# Minibinder design against the transcriptional regulator MntR

The target was the transcriptional regulator MntR from the PVC group of bacteria.

Target sequence: MGGKRQLSASLEDYLEAIYVIIQDKDVARPKDVAQHLDVAASSVTNALQGLVKRGLVNHAPYDSIALTERGEELAVGVLHRHQVLTRFFTDVLSVDADAAARCACKMEHAVCDVVLNRLVDYAKFVKHSRPAGVRWVEGTGFVADEHLSEGGANA

Starting 90-residue minibinder: NAARRRQLRLARRMKRALRRFARRRRRRRGDDFSDDDDDFIFYMLDEYFAVKNDFDADDDDDDDSEEVRRELRQLRRLIFRLYFSSQRNR

A model of the two together, with the target as the first chain:
Amino acid sequence: MGGKRQLSASLEDYLEAIYVIIQDKDVARPKDVAQHLDVAASSVTNALQGLVKRGLVNHAPYDSIALTERGEELAVGVLHRHQVLTRFFTDVLSVDADAAARCACKMEHAVCDVVLNRLVDYAKFVKHSRPAGVRWVEGTGFVADEHLSEGGANA
Amino acid sequence: NAARRRQLRLARRMKRALRRFARRRRRRRGDDFSDDDDDFIFYMLDEYFAVKNDFDADDDDDDDSEEVRRELRQLRRLIFRLYFSSQRNR
Repeated sequence: MGGKRQLSASLEDYLEAIYVIIQDKDVARPKDVAQHLDVAASSVTNALQGLVKRGLVNHAPYDSIALTERGEELAVGVLHRHQVLTRFFTDVLSVDADAAARCACKMEHAVCDVVLNRLVDYAKFVKHSRPAGVRWVEGTGFVADEHLSEGGANA
Repeated sequence: NAARRRQLRLARRMKRALRRFARRRRRRRGDDFSDDDDDFIFYMLDEYFAVKNDFDADDDDDDDSEEVRRELRQLRRLIFRLYFSSQRNR
């Protein structure tokens, strides 16, 4: 049974933020989430209520936030989709890192598992088939590096 | 079942590979993550989700499933510890 993602893009961003904060600081608090996402405290409160209702987070002592097992699984899934998209844009499409990350942030909530898995597999295929690399060259398009490297012995 | 045993063997193999990777990193002390290190971490990340998705596609919830779930949790946490370590060094 293929999984469609049932969580809103906004709530996925909150889950990801909570997970990232916990990995960085060992504890996440609502103020940390607000700062990380650059949102109002009331927005964090509303999002946390929704995440608690869905069984993805729990409030813990001293104003801290804990992820449930399912919450952690969903959070790392969002991170993975972000990383797959970003790496595809930079490594396969030669897009600069900042633009790649911005586009990945928007697309990671919409990309289905089949497309994501094909992006992973296609990136592996390109790396295997073109070990010297493929790059985007302005004015020309995509170029294989063995084509470029034939012209320069000391470049 | 056969699928669960395959998933378990793969998760355990991946865990051993990650532990060997982590030991090599400690011996180098203070080294930034190389492109090869990043390639390895990303490969393991992608493989983890391939195994997790295969596991989730089957609704069986028996003792084998609980063991695979436990191993995948441990694997996930190890991979992401390394992933976040690589991000801090950038």

All structures and effects on binding described here were computed, and none was measured in an experiment.

## 1. F42W, D46L and R88Y

In the starting binder, Phe42 lay against the target's Arg87. Binder Asp46 formed a salt bridge with that arginine, hydrogen-bonded to target His80 and touched Val120. Binder Arg88 paired with target Asp24 and hydrogen-bonded to the backbone of Gln23.

The mutant was predicted to bind far worse and was dropped. Trp42 spread across target Gln83, Val84 and Arg87, but Leu46 kept only Val120 and Tyr88 merely rested on Asp24. The added nonpolar contact probably could not replace the lost hydrogen bonds and charge pairs.

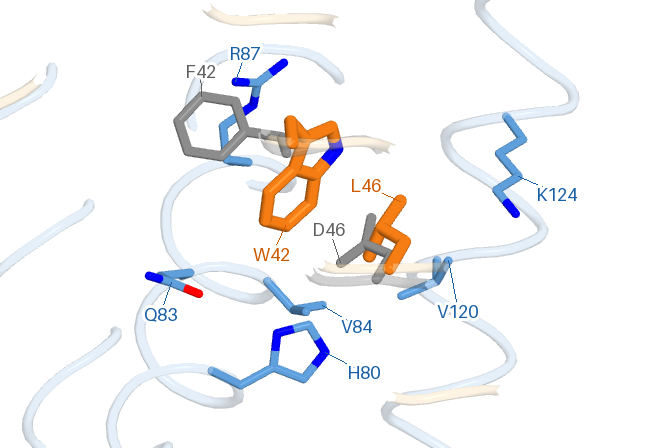
Close-up of D46L and F42W near target His80, Gln83, Val84, Arg87 and Val120, with old side chains in gray, new ones in orange and target residues in blue. Here and below, any dashes link polar atoms that lie close in one sampled model; the text counts only contacts that most of the models share.

## 2. D39Y, F42Y and A57T

Binder Asp39 formed a salt bridge with target Lys127, Phe42 touched Arg87, and Ala57 grazed Met1.

Predicted binding was essentially unchanged, so the starting design stayed. Tyr39 only brushed Lys127, and Thr57 made no lasting contact. Tyr42 lay against target Gln83 and Arg87, while binder Tyr43 settled onto Lys124. Either the Lys127 salt bridge mattered little or the new packing offset its loss.

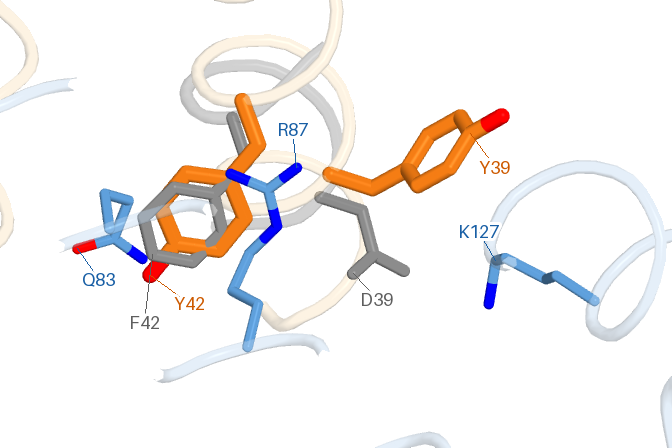
Close-up of F42Y and D39Y with target Gln83, Arg87 and Lys127.

## 3. L45I, F49Y and K52R

Binder Leu45 touched target His80, Phe49 covered Val76, Gly77 and His80, and Lys52 formed a salt bridge with Glu73.

Together, the changes were predicted to weaken binding, and none was kept. Ile45 and Arg52 retained their partners. Tyr49 stayed on His80 and hydrogen-bonded to the backbone of Val76, but stopped packing against Val76 and Gly77, and binder Asp46 lost its hydrogen bond to His80. Glycine leaves a shallow patch on a helix, which may suit a plain phenyl ring better than one bearing a hydroxyl.

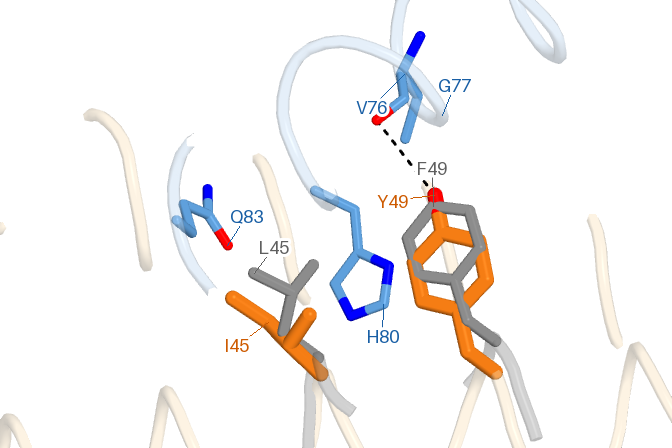
Close-up of F49Y and L45I with target Val76, Gly77, His80 and Gln83.

## 4. L45E and F84Y

Binder Leu45 sat beside target His80, and Phe84 nestled among Tyr19, Val20, Gln23 and Leu79.

This mutant was predicted to bind much worse and was discarded. It had no reliable modelled pose, so its contacts could not be read. Both changes brought polar groups to sites of nonpolar packing, where shedding water may have been costly.

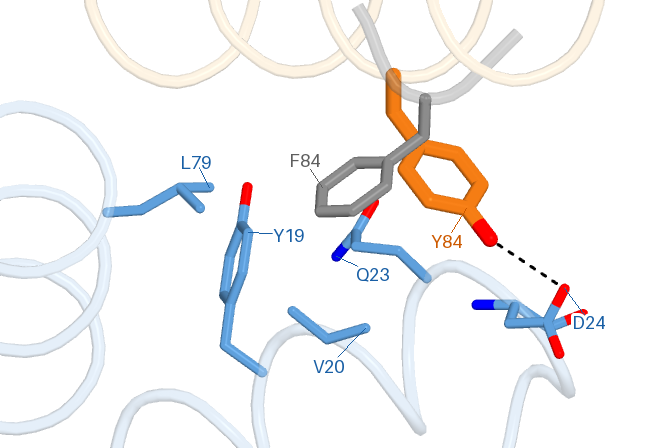
Close-up of F84Y with target Tyr19, Val20, Gln23, Asp24 and Leu79.

## 5. D39Q, D46L and R76K

Binder Asp39 paired with target Lys127, and Asp46 engaged His80, Arg87 and Val120. Binder Arg76 lay along target Val76 and formed a salt bridge with Glu72.

The changes were predicted to weaken binding greatly and were not adopted. The binder could not be placed with confidence. D46L had also been part of mutant 1, which cast suspicion on a purely nonpolar side chain there, although the other changes may have contributed.

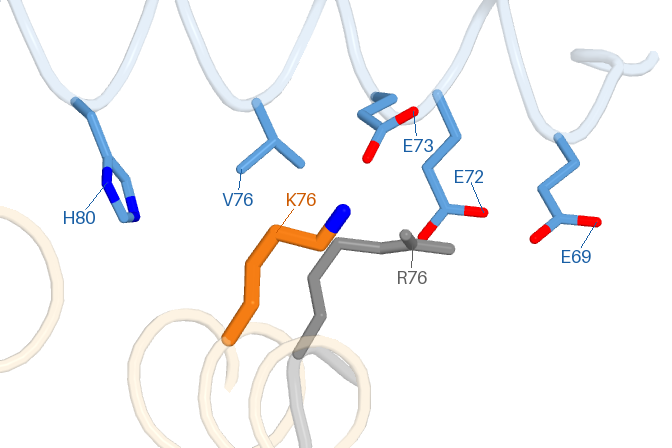
Close-up of R76K with target Glu69, Glu72, Glu73, Val76 and His80.

## 6. E47A, F49L and R88L

Binder Glu47 and Arg88 formed salt bridges with target Lys124 and Asp24, respectively. Phe49 spanned target Val76, Gly77 and His80.

Far worse binding was predicted, and the starting design remained the best so far. Ala47 lost touch with the target, Leu88 scarcely reached Asp24, and Leu49 held only His80. Binder Asp39 replaced Asp46 as the charge partner of target Arg87, and Phe42 gained some packing. This apparently did not make up for the missing charges and aromatic ring.

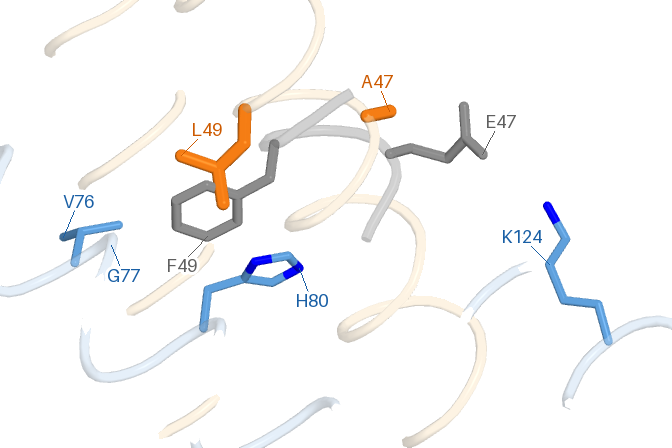
Close-up of F49L and E47A with target Val76, Gly77, His80 and Lys124.

## 7. L45V, R76Y and F84M

Binder Leu45 touched target His80, Arg76 met Glu72 and Val76, and Phe84 occupied the patch around Tyr19 and Leu79.

The mutant was predicted to bind far worse and was set aside. No dependable pose emerged to show why. Tyrosine removed a positive charge facing an acidic surface, valine shortened the reach toward His80, and methionine replaced a rigid ring with a flexible chain. Any of these could have been responsible.

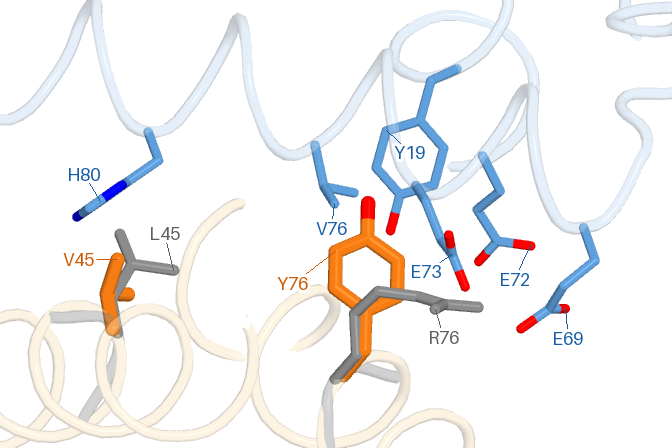
Close-up of R76Y and L45V, laid onto the earlier design's pose, with target Tyr19, Glu69, Glu72, Glu73, Val76 and His80.

## 8. Y43V, L45I and R76W

Binder Tyr43 made only glancing contact with target Lys124. Leu45 rested on His80, and Arg76 paired with Glu72 while lying over Val76.

This combination was predicted to weaken binding sharply and was not kept. The binder shifted on the target. Trp76 hydrogen-bonded to target Tyr19 and touched Val76, Ile45 moved to Gln83, and Val43 made no stable contact. Binder Asp46 left His80 and Val120, taking over Lys124 from Glu47. The bulky tryptophan or the β-branched residues may have pushed the helices out of their original fit.

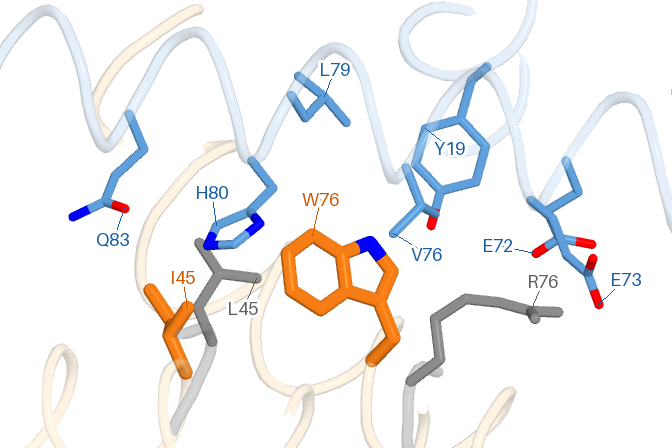
Close-up of R76W and L45I with target Tyr19, Glu72, Glu73, Val76, Leu79, His80 and Gln83.

## 9. D38R, L45M and Y83F

Binder Asp38 had no persistent contact with the target. Leu45 touched target His80, and Tyr83 lay against and hydrogen-bonded to target Gln83.

The mutant was predicted to bind better and became the best design so far, with all three changes carried forward. Met45 stayed on His80, and Arg38 likewise found no steady partner. Phe83 gave up the hydrogen bond but touched target Leu79 as well as Gln83. A more nonpolar ring beside that leucine plausibly helped, as might the flexible methionine, but the contributions could not be separated.

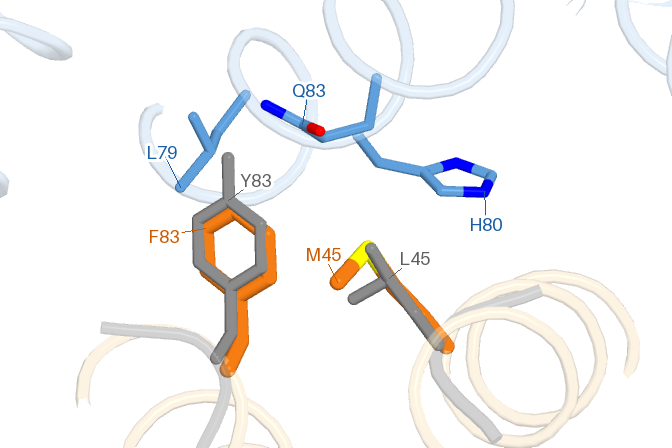
Close-up of Y83F and L45M with target Leu79, His80 and Gln83.

## 10. D46M and F49Y

In the best design so far, binder Asp46 hydrogen-bonded to target His80 and touched Val120. Phe49 still covered Val76, Gly77 and His80.

The pair was predicted to weaken binding severely and was dropped. Met46 retained only Val120, and Tyr49 only His80. Binder Phe80 also lost contact with target Tyr19. Echoing mutants 1 and 3, this suggested that the surface around His80 needed a hydrogen-bonding partner at position 46, an unsubstituted ring at 49, or both.

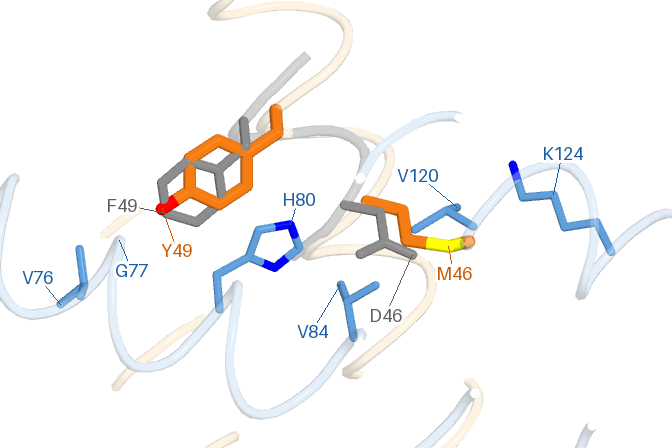
Close-up of D46M and F49Y with target Val76, Gly77, His80, Val84, Val120 and Lys124.

## 11. D46N and F84L

Binder Asp46 sat between target His80 and Val120, hydrogen-bonding to the histidine. Phe84 contacted Tyr19, Val20, Gln23 and Leu79.

These changes were predicted to strengthen binding, and both joined the best design so far. Asn46 and Leu84 preserved their predecessors' contacts. Elsewhere, binder Phe42 reached target Val84, Met45 reached Gln83, and Arg76 reached Glu73. Unlike leucine or methionine, asparagine kept the hydrogen bond to His80, suggesting that this bond mattered more than a negative charge. The compact Leu84 may have let the binder sit closer, though neither change was tested alone.

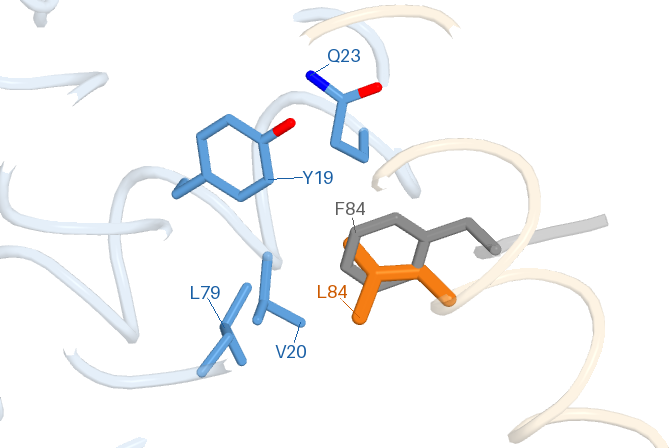
Close-up of F84L with target Tyr19, Val20, Gln23 and Leu79.

## 12. F21L and N53R

Neither Phe21, in the binder's first helix, nor Asn53, in its second, had steady contact with the target.

The mutant was predicted to bind about equally well and was not adopted. Leu21 stayed clear of the interface, while Arg53 hydrogen-bonded to target Asn117. However, the salt bridges from binder Asp39 to Lys127 and from Lys52 to Glu73 disappeared, so gains and losses may have cancelled.

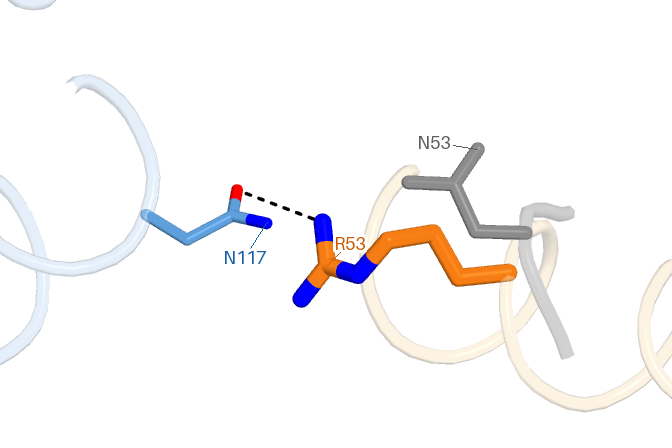
Close-up of N53R with target Asn117.

## 13. R4L and D32P

Binder Arg4, in the first helix, and Asp32, in a loop, both lacked a regular partner on the target.

The changes left predicted binding about the same, and the best design so far stood. Leu4 and Pro32 made no lasting contacts either, which probably explained the lack of effect.

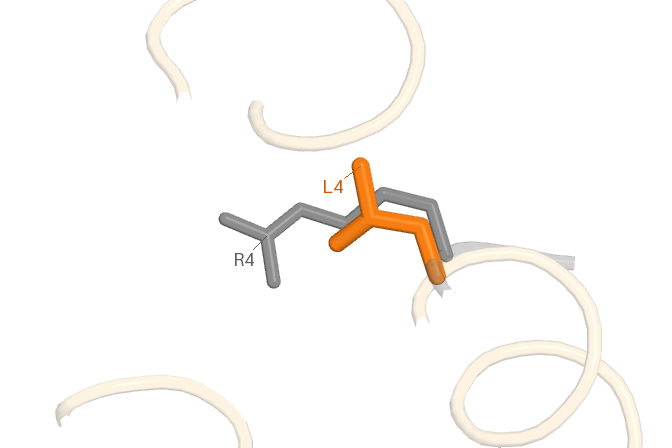
Close-up of R4L, with no target residue near enough to be drawn.

## 14. K52E and R73H

Binder Lys52 formed a salt bridge with target Glu73, and binder Arg73 formed one with target Glu69.

This mutant was predicted to bind worse and was not retained. Glu52 no longer engaged the target, His73 made a hydrogen bond to Glu69 in place of the salt bridge, and binder Phe83 lost Leu79. Removing positive charge opposite this acidic stretch was the likely cause.

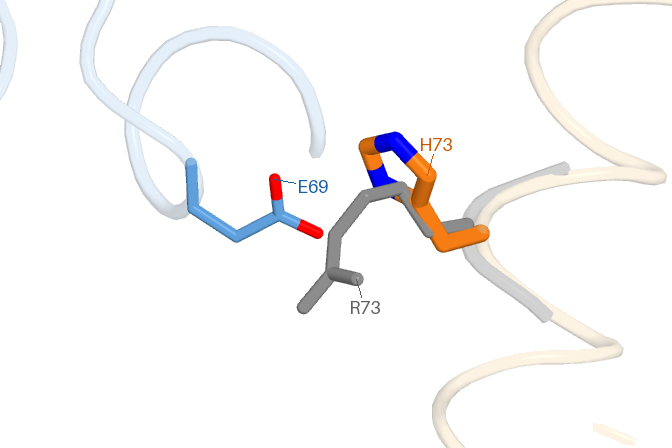
Close-up of R73H with target Glu69.

## 15. R38S and R76L

Binder Arg38 just grazed target Arg87. Arg76 lay across target Glu72, Glu73 and Val76, forming salt bridges with the glutamates.

The changes were predicted to weaken binding, so both arginines stayed. Ser38 remained marginal, and Leu76 touched the same residues as before but could not pair with their charges. That loss probably accounted for the result. Charge might not be the whole requirement, since the lysine mutant had also fared poorly, albeit alongside other changes.

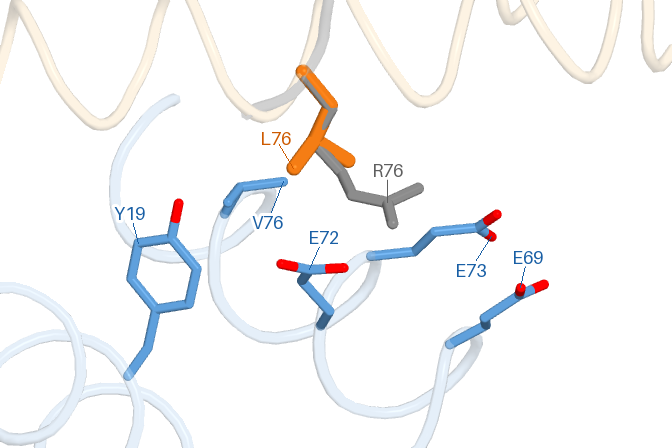
Close-up of R76L with target Tyr19, Glu69, Glu72, Glu73 and Val76.

## 16. K52E and F80L

Binder Lys52 paired with target Glu73, while Phe80 lay among target Tyr19, Val76, Leu79 and His80.

The mutant was predicted to bind far worse and was discarded. Glu52 sat near the like charge of Glu73, which also lost its salt bridge to binder Arg76. Leu80 reached only Tyr19 and Val76, and binder Phe83 again lost Leu79. Repulsion and thinner packing probably combined. The larger drop than in mutant 14 hinted that the ring mattered, although the two mutants also differed at position 73.

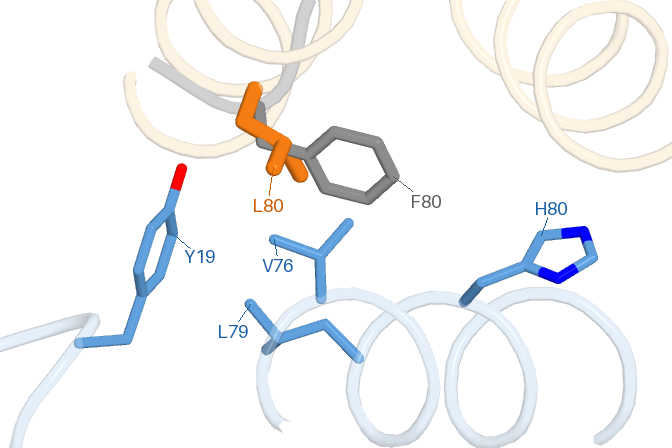
Close-up of F80L with target Tyr19, Val76, Leu79 and His80.

## The final design and what the target favored

The best design overall was mutant 11, carrying D38R, L45M, D46N, Y83F and F84L. It had a confidently modelled interface and was predicted to bind far better than the starting design.

Final sequence: NAARRRQLRLARRMKRALRRFARRRRRRRGDDFSDDDRDFIFYMMNEYFAVKNDFDADDDDDDDSEEVRRELRQLRRLIFRLFLSSQRNR

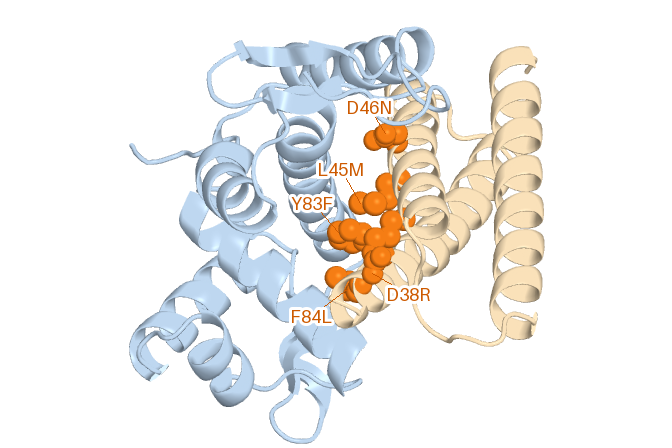
The whole final complex, with the target in pale blue, the binder in pale orange and the side chains that differ from the start as orange spheres.

The predictions favored a nonpolar core on the binder's second and third helices, although no change was tested singly. Binder Phe49 covered target Val76, Gly77 and His80, with Phe80 alongside on Tyr19, Val76, Leu79 and His80. Binder Phe83 lay against Leu79 and Gln83, and Leu84 fitted among Tyr19, Val20, Gln23 and Leu79. Binder Met45 and Phe42 extended the packing from His80 toward Arg87. Position 46 did best with a small polar side chain, asparagine in the best design, that hydrogen-bonded to His80.

Around this core, the predictions favored complementary charges. Binder Lys52, Arg73, Arg76 and Arg77 faced target Glu69, Glu72 and Glu73, and Arg88 met Asp24. On the basic side, binder Glu47 paired with Lys124, and the apparently more dispensable Asp39 with Arg87 and Lys127.

Changes away from the interface, such as those at positions 4 and 32, made little predicted difference. The predictions argued against nonpolar residues at 46, replacing Phe49, Phe80, Arg76 or Arg88, β-branched or acidic residues at 45, tyrosine or methionine at 84, and negative charge facing the target's glutamates.